# A minibinder for a Succinivibrio phage baseplate plug protein

Target, a phage baseplate plug family protein from Succinivibrio sp., or possibly one domain of it: MVELSLINTPNQEFNAILNDQNCTIQVRFLGDNAYFSLWVDDDPIVQNVIMLPKEKILLYQSNFSGNFFIVDSTSPADNQSKPNYEELETRFKLYYLTDEEMQEIETD

Starting minibinder, 73 residues long: GYSGYFYEMRVKKNPNGVRATFEFYDLEDPDGEPVFVARYERDVKSEEELKAFLKLAEANAIRLFKEARERNR

Predicted starting complex, target first:
């Protein structure tokens, strides 16, 4: 499981190599919501998927291996808040999980 | 040495201050095409906020750049 470091800004885009996949990740706030976009080798995988706490971001099958979660690290599991950009560095953590790690979560 | 990086900063005035955009590129081959690493954007209202934003953006972009170079070894 890999934590992707975000900074406190409403618009950011960065490269990361995740399980040998050359990813470009965008996190963008429109109104009160955060939206996630992913490219692998410049090919779009998803664009502007809403980021909801404790739910996998990639809801449908694709050629991408793995998935992402955003977690409110300061709140209990039954009272998670949606992300805001002022607290991305300290409170809202973005994680990448491999397919194997995703299977472990789903069997719980 | 012979391979490096560069970043660019752009500012655009708006009614509430300045919108700053920071972009960071890997240019390992000085005669090649830059490879995108990161883009950060924020509205700032003071010189102090702009300096803090740039420091944070550069530090995070340099970390990502180093991680990418280590994976290609």
């Amino acid at each position: 499981m890999v934590e992707l470091s975000l900074i406190n800004t409403p618009n950011q885009e960065f490269n990361a190599i995740l399980n040998d996949q050359n990813c470009t990740i965008q996190v963008r706030f429109l109104g009160d919501n955060a939206y996630f976009s992913l490219w692998v080798d410049d090919d779009p995988i998803v664009q502007n998927v809403i980021m909801l706490p404790k739910e996998k971001i990639l809801l449908y099958q694709s050629n991408f291996s793995g998935n992402f979660f955003i977690v409110d690290s300061t709140s209990p599991a039954d009272n998670q808040s949606k992300p805001n950009y002022e607290e991305l560095e300290t409170r809202f953590k973005l994680y990448y999980l491999t397919d194997e790690e995703m299977q472990e979560i789903e069997t719980d | 040495g012979y391979s490096g990086y560069f970043y660019e900063m752009r500012v655009k005035k708006n009614p509430n201050g300045v919108r700053a955009t920071f972009e960071f590129y890997d240019l390992e081959d000085p005669d090649g095409e830059p490879v995108f690493v990161a883009r950060y954007e924020r509205d700032v209202k003071s010189e102090e906020e702009l300096k803090a934003f740039l420091k944070l953006a550069e530090a995070n972009a340099i970390r990502l750049f180093k991680e990418a170079r280590e994976r290609n070894r």

The site of interest lies mainly near the target's N-terminus, where a loop leads into the strand running from Asn11 to Leu18. All structures and binding outcomes here are predicted from modeled complexes, not measured.

Each candidate carries replacements in the binder and is compared with the parent sequence, the best design up to that point. The first parent is the starting design, which has no reliably modeled position on the target.

## The binder's third strand and helix

Problem: Are alanine 38 to asparagine, in the third strand, and arginine 63 to lysine, in the helix, predicted to harm binding?

Solution: Yes, the pair is predicted to be deleterious. Neither parent nor candidate docks convincingly, so contacts cannot explain the decline. The parent stays.

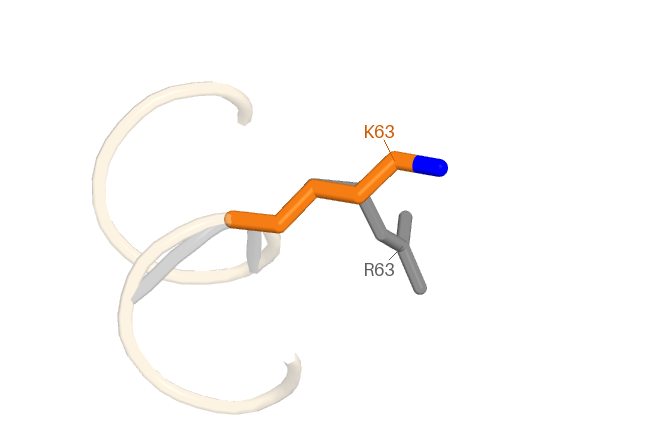
Arginine 63 to lysine, with the old binder laid onto the new pose, the old side chain gray and the new orange; target residues are blue in close-ups, but none is near enough here. Here and below, any dashes link polar atoms that lie close in one sampled model; only those that persist from model to model count as bonds in the text.

Problem: Should I expect arginine 63 to phenylalanine and leucine 64 to phenylalanine to boost binding?

Solution: No, expect a decline. Adding neighboring aromatic rings to the helix leaves the placement uncertain, with no dependable contacts to interpret. Neither is kept.

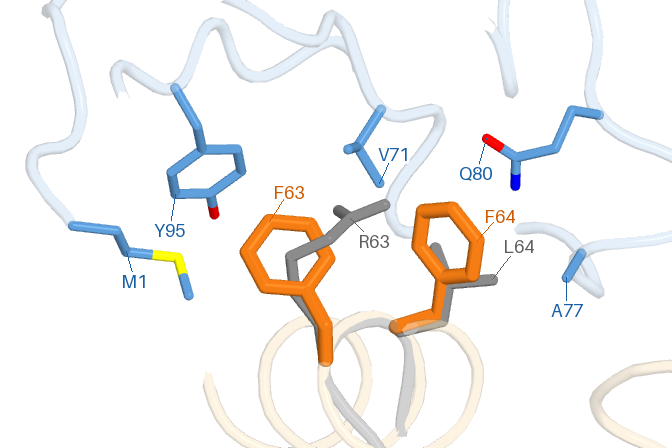
Arginine 63 and leucine 64 to phenylalanine, with the old binder laid onto the new pose, near target Met1, Val71, Ala77, Gln80 and Tyr95.

Problem: Characterize the predicted outcome of glutamate 41 to threonine, in the third strand.

Solution: Essentially unchanged binding. Threonine removes a negative charge and generally suits strands, but the binder still finds no definite position. The parent is retained.

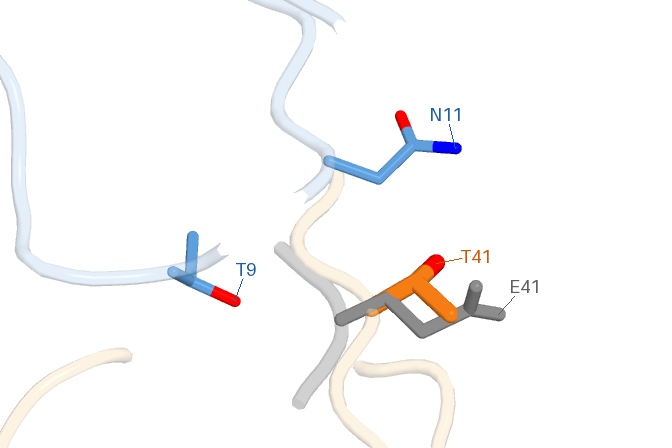
Glutamate 41 to threonine, with target Thr9 and Asn11.

Problem: Is glutamate 41 to aspartate predicted to be deleterious?

Solution: Yes, it is. Aspartate keeps the charge on a shorter side chain, but with both complexes uncertain, the reason for the loss is unknown. Glu41 stays.

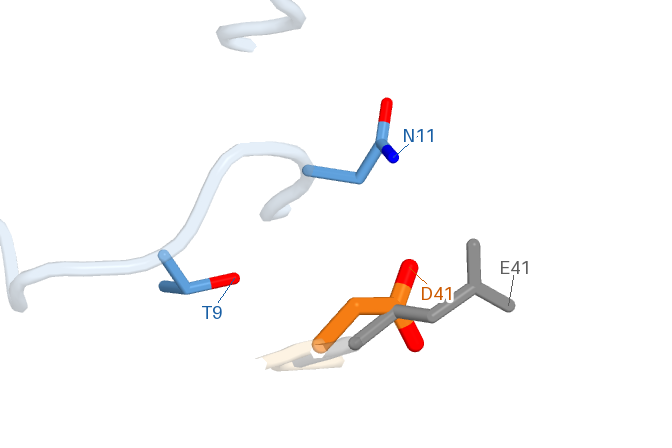
Glutamate 41 to aspartate, with target Thr9 and Asn11.

Problem: Should I expect a boost from glutamate 41 to aspartate, arginine 42 to proline and asparagine 60 to histidine together?

Solution: Yes, a large boost is predicted, and this candidate becomes the parent sequence. The binder now docks in a defined way. Asp41 hydrogen-bonds through its backbone to target Thr9, pairs backbones with Asn11, and also rests against Asn11 with a further hydrogen bond. Pro42, in the following loop, only grazes target Thr9 and Pro10. On the helix, His60 lies against target Ser5, Leu6 and Ile7 and hydrogen-bonds to the Ser5 backbone.

Aspartate alone is unfavorable, so the gain presumably needs one or both of its companions. Proline may stiffen the loop, while histidine offers a flat ring that can also bond.

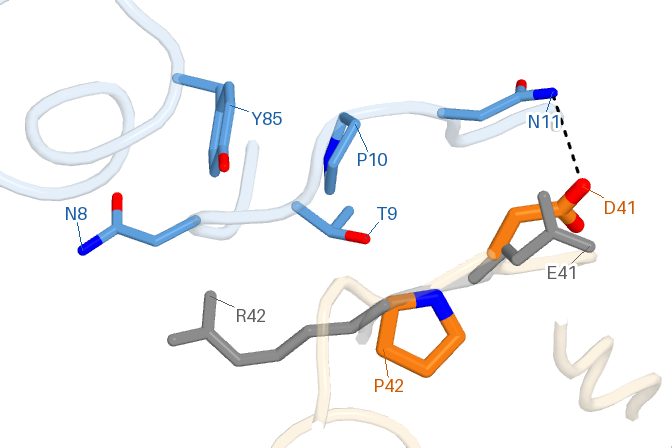
Glutamate 41 to aspartate and arginine 42 to proline, with target Asn8, Thr9, Pro10, Asn11 and Tyr85.

## The paired strands

Problem: Characterize the predicted outcome of valine 37 to tyrosine with aspartate 41 to glutamine, both in the third strand.

Solution: Greatly improved binding, and both replacements are carried forward. Val37 holds target Asn15 through backbone hydrogen bonds only. Tyr37 preserves these, lays its ring against target Glu13 and Asn15, and hydrogen-bonds to Glu13. Gln41 retains its backbone bonds and its packing with target Asn11, though Asp41's extra bond is absent from this model. The new contacts point toward tyrosine, but neither replacement is tested alone.

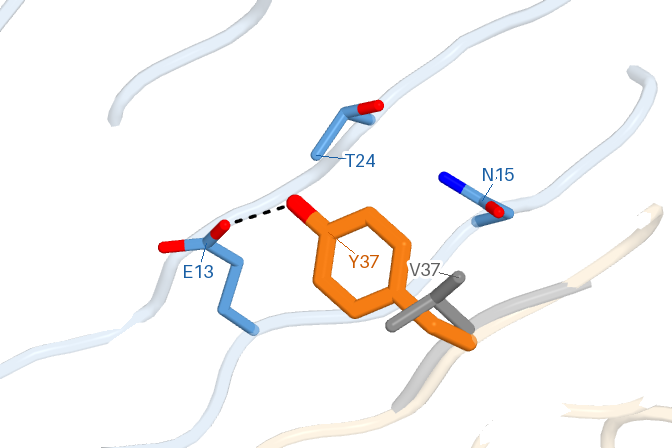
Valine 37 to tyrosine, with target Glu13, Asn15 and Thr24.

Problem: Are lysine 13 to glutamate, in the binder's first strand, and tyrosine 37 to threonine predicted to be deleterious?

Solution: Yes, severely, so the parent stands. Binder position 13 has no lasting contact with the target in either form. Thr37 keeps the backbone bonds to target Asn15 but loses the ring's packing and the bond to target Glu13. That loss is a plausible cause, although the charge reversal may contribute.

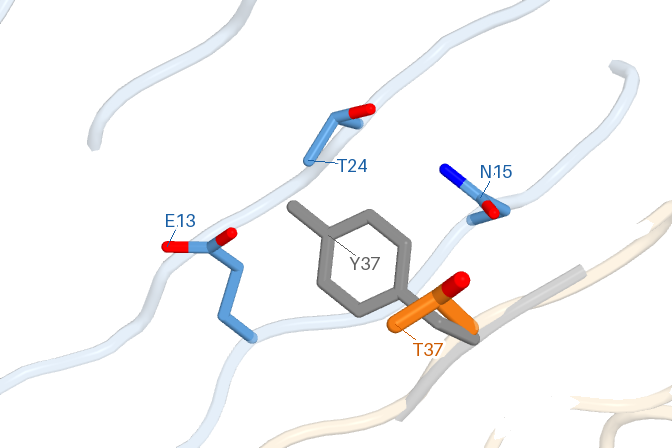
Tyrosine 37 to threonine, with target Glu13, Asn15 and Thr24.

Problem: Should I expect tyrosine 37 to glutamate, arginine 39 to glutamate and histidine 60 to alanine to boost binding?

Solution: No, expect a steep decline; the candidate is discarded. It no longer docks reliably. In the parent, Tyr37 bonds to target Glu13 and Arg39, also in the third strand, forms a salt bridge with it. Glutamates here would probably repel that acid, while alanine removes the His60 ring from the target's loop. The blame cannot be divided.

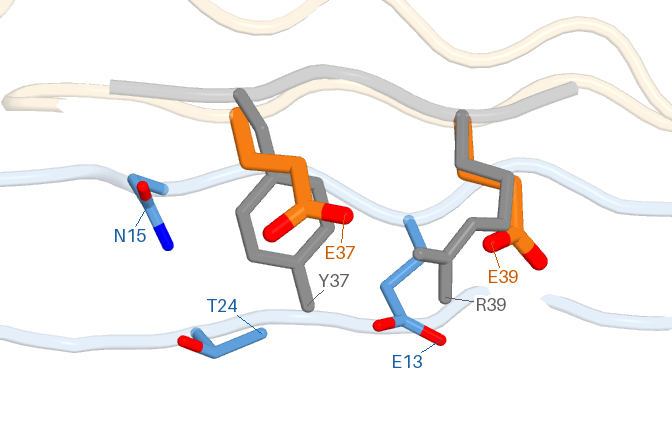
Tyrosine 37 and arginine 39 to glutamate, with the candidate laid onto the parent's pose, near target Glu13, Asn15 and Thr24.

## The helix and strand side chains facing the target

Problem: Characterize the predicted outcome of alanine 68 to asparagine, late in the helix.

Solution: Improved binding, making this the new parent sequence. Ala68 has no consistent contact with the target. Asn68 reaches target Ala16 and Ile17 and hydrogen-bonds to the Ile17 backbone. This replacement comes alone and so earns the credit, probably because its amide satisfies an exposed backbone group on the target's strand.

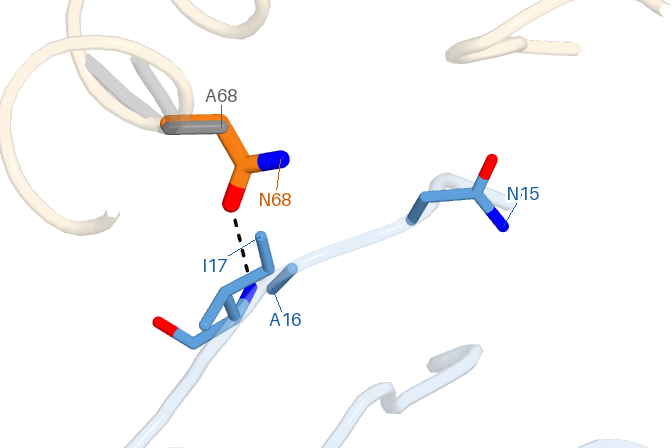
Alanine 68 to asparagine, with target Asn15, Ala16 and Ile17.

Problem: Is phenylalanine 53 to serine, early in the helix, predicted to be deleterious?

Solution: Yes, strongly, and Phe53 stays. Its ring sits against target Ile7 and Thr9, whereas the serine candidate has no dependable placement. A small polar group presumably cannot replace that nonpolar surface, which may also support the binder's own fold.

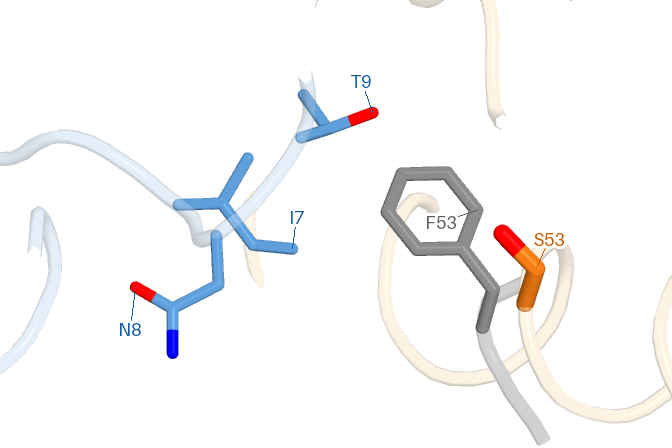
Phenylalanine 53 to serine, with target Ile7, Asn8 and Thr9.

Problem: Should I expect tyrosine 37 to asparagine and alanine 38 to histidine to boost binding?

Solution: No, expect a sharp decline, and neither is adopted. The docking becomes uncertain. Asparagine lacks the ring that covers target Glu13 and Asn15. Ala38 only brushes target Glu13 and Phe14, but its smallness may matter, since histidine could crowd the paired strands.

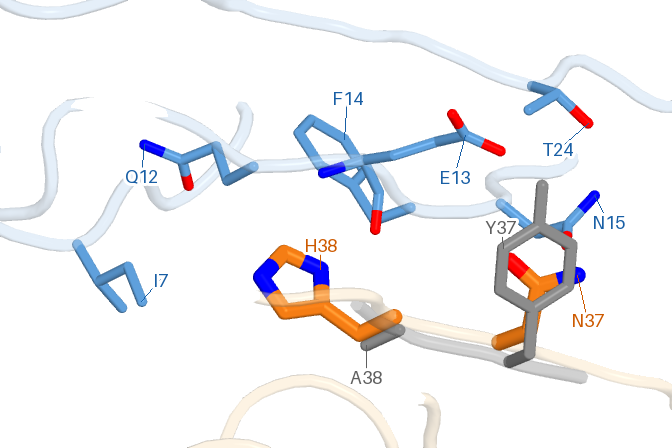
Tyrosine 37 to asparagine and alanine 38 to histidine, with target Ile7, Gln12, Glu13, Phe14, Asn15 and Thr24.

Problem: Characterize the predicted outcome of alanine 38 to phenylalanine, tyrosine 40 to glutamine and asparagine 68 to serine.

Solution: Greatly impaired binding, so the parent continues. No trustworthy complex emerges. The candidate adds bulk at 38, removes the Tyr40 ring that lies against target Ile7 and Gln12, and shortens the side chain reaching target Ile17. Any of these could be responsible.

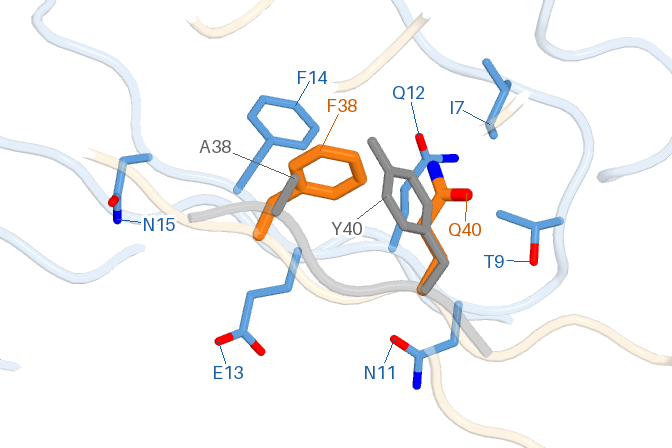
Alanine 38 to phenylalanine and tyrosine 40 to glutamine, with the candidate laid onto the parent's pose, near target Ile7, Gln12, Glu13 and Phe14.

Problem: Is leucine 64 to glutamine, in the helix, predicted to be deleterious?

Solution: Yes, and Leu64 is retained. Both side chains touch target Phe14, and glutamine even adds a hydrogen bond to the target's Ser5 backbone. However, binder Phe53 loses contact with target Ile7. The new bond apparently does not repay a more polar neighbor for Phe14 and looser packing elsewhere.

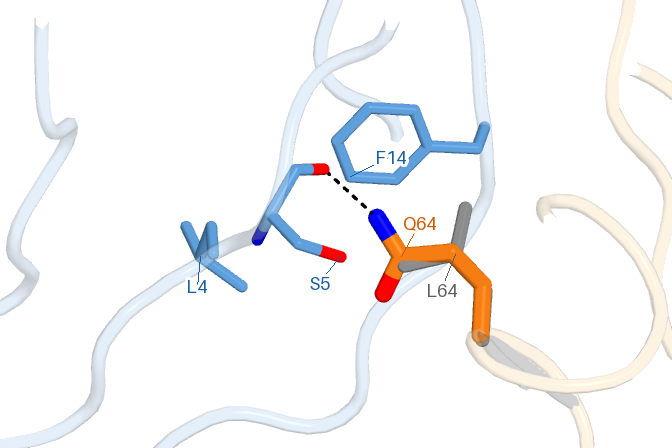
Leucine 64 to glutamine, with target Leu4, Ser5 and Phe14.

## The strand edge and the loops around it

Problem: Should I expect a boost from arginine 39 to tryptophan with aspartate 43 to tyrosine, in the loop after the third strand?

Solution: No, expect a major decline; the parent stays. Trp39 keeps the backbone pairing with target Glu13, hydrogen-bonds to it and spreads across Asn11, Gln12 and Glu13, but the salt bridge is gone. Asp43 leans on target Pro10 and hydrogen-bonds to Tyr85, while Tyr43 merely skims both. Added aromatic surface seems a poor trade for these charged groups.

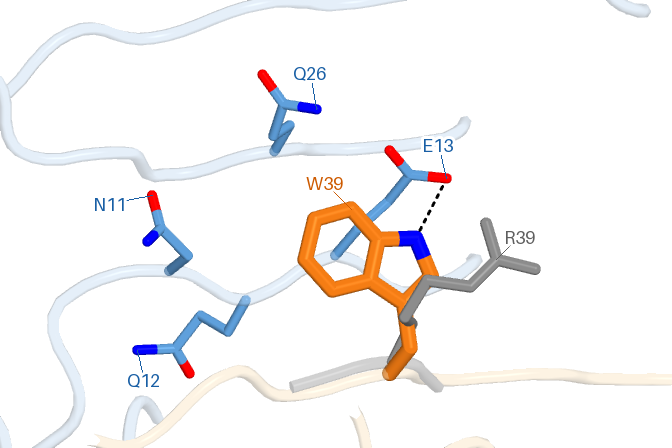
Arginine 39 to tryptophan, with target Asn11, Gln12, Glu13 and Gln26.

Problem: Characterize the predicted outcome of arginine 39 to isoleucine, leucine 56 to glutamate and asparagine 68 to tyrosine.

Solution: Severely impaired binding, and none is kept. The binder loses its defined placement. Isoleucine cannot form a salt bridge with target Glu13, and tyrosine may be too large for Asn68's spot beside target Ile17. Leu56, in the helix, makes no regular target contact, so any effect there may act through the fold.

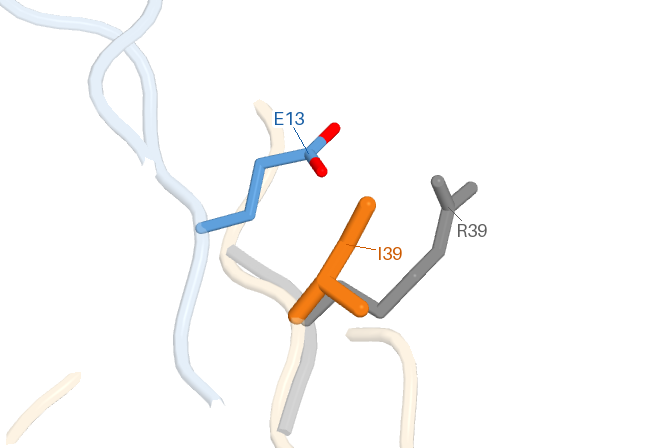
Arginine 39 to isoleucine, with the candidate laid onto the parent's pose, near target Glu13.

Problem: Is glutamine 41 to asparagine predicted to be deleterious?

Solution: No, it is about neutral, and Gln41 remains. In the current parent, Gln41 makes an additional hydrogen bond to target Asn11. Asn41 lacks it but preserves the packing and the backbone bonds to target Thr9 and Asn11. This suggests that the backbone does most of the work here.

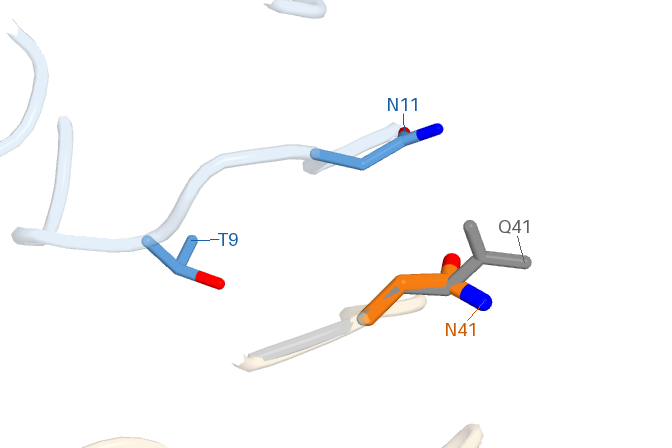
Glutamine 41 to asparagine, with target Thr9 and Asn11.

Problem: Should I expect tyrosine 40 to aspartate, phenylalanine 53 to tyrosine and arginine 71 to leucine to boost binding?

Solution: No, expect a large decline, leaving the parent in place. The complex cannot be modeled with confidence. Tyr40 and Phe53 both contact target Ile7, and both replacements make its surroundings more polar. Near the helix's end, Arg71 touches target Val2 and hydrogen-bonds to the Ile17 backbone, a bond leucine's side chain cannot make. Their separate effects are unknown.

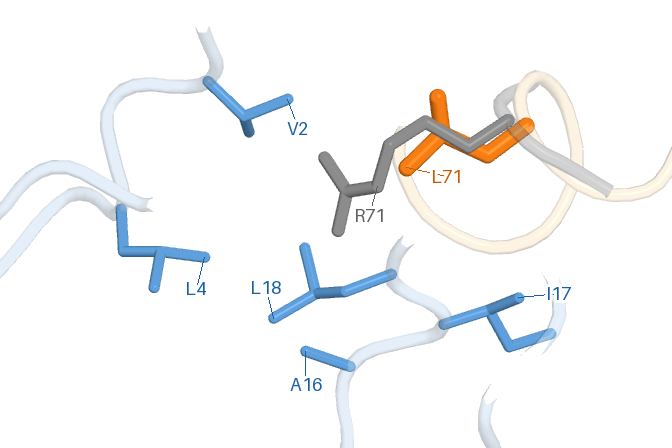
Arginine 71 to leucine, with the candidate laid onto the parent's pose, near target Val2, Leu4, Ala16, Ile17 and Leu18.

Problem: Characterize the predicted outcome of phenylalanine 53 to histidine, arginine 63 to histidine and asparagine 68 to methionine.

Solution: Greatly impaired binding, so the candidate is dropped. His53 touches and hydrogen-bonds to target Thr9 but gives up Ile7. His63 scarcely reaches target Ser5, to which Arg63 hydrogen-bonds. Met68 still touches target Ile17 but loses Ala16 and the backbone bond, and binder Arg71 loses its bond to Ile17 too. The helix appears to loosen along its length.

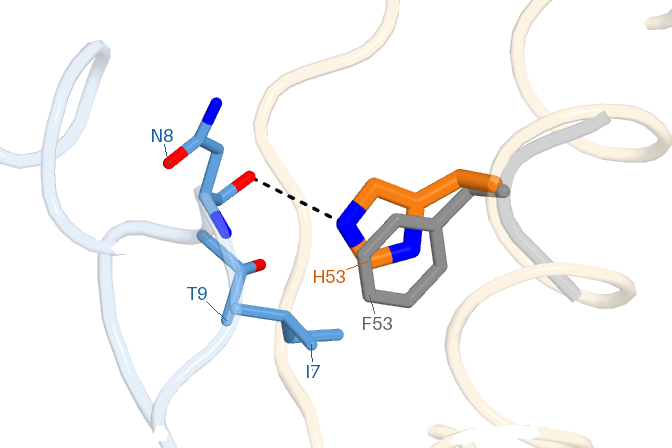
Phenylalanine 53 to histidine, with target Ile7, Asn8 and Thr9.

Problem: Is arginine 39 to glutamate, on its own, predicted to be deleterious?

Solution: Yes, severely, and Arg39 stays. Reversing this charge is enough to leave the docking uncertain. The salt bridge to target Glu13 presumably gives way to repulsion. Tryptophan and isoleucine also remove the positive charge and fare poorly, though alongside other replacements.

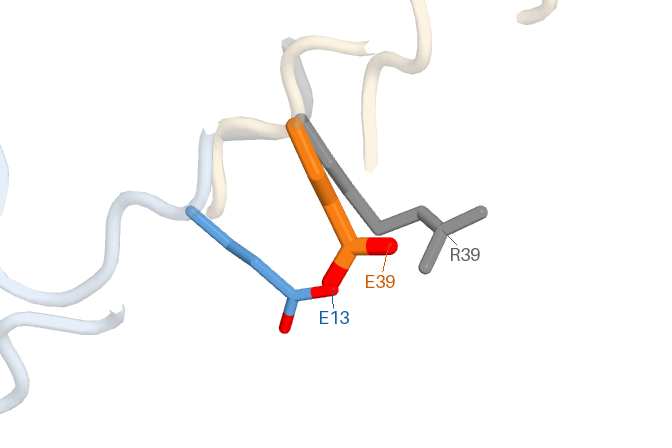
Arginine 39 to glutamate, with the candidate laid onto the parent's pose, near target Glu13.

## What this target wants from a binder

The best design overall: GYSGYFYEMRVKKNPNGVRATFEFYDLEDPDGEPVFYARYQPDVKSEEELKAFLKLAEAHAIRLFKENRERNR

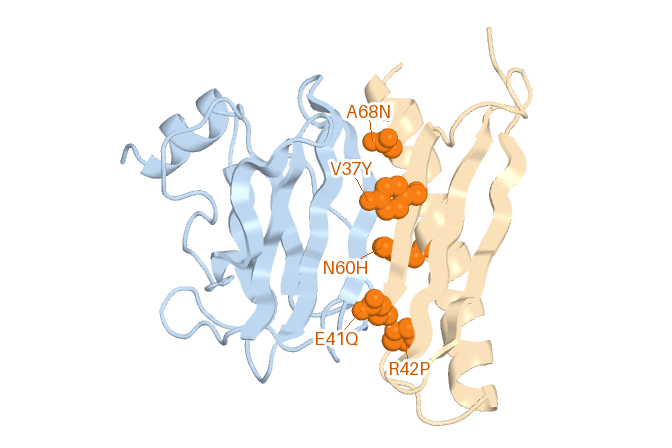
The whole final complex, with the target pale blue, the binder pale orange and side chains that differ from the start as orange spheres.

This design carries Tyr37, Gln41, Pro42, His60 and Asn68. Its interface is modeled confidently, and its predicted binding is far better than the starting design's.

The predictions favor a binder strand that pairs backbones with target Asn11, Glu13 and Asn15. On that strand, they favor tyrosine at 37 and a positive arginine at 39, both engaging target Glu13, with small alanine between them. Either amide serves at 41. In the following loop, Pro42 is retained and Asp43 reaches target Tyr85.

The models also favor aromatic Tyr40 and Phe53 around target Ile7, and nonpolar Leu64 against Phe14. The helix adds hydrogen bonds, from His60 and Arg63 to target Ser5 and from Asn68 and Arg71 to the Ile17 backbone. The evidence is most direct at binder positions 39, 41, 53, 64 and 68, which are each changed alone.

The predictions disfavor negative charge facing target Glu13 and polar replacements at 53 or 64, even when these add a hydrogen bond. Less certainly, they disfavor bulk at 38 and removing the rings at 37 or 40.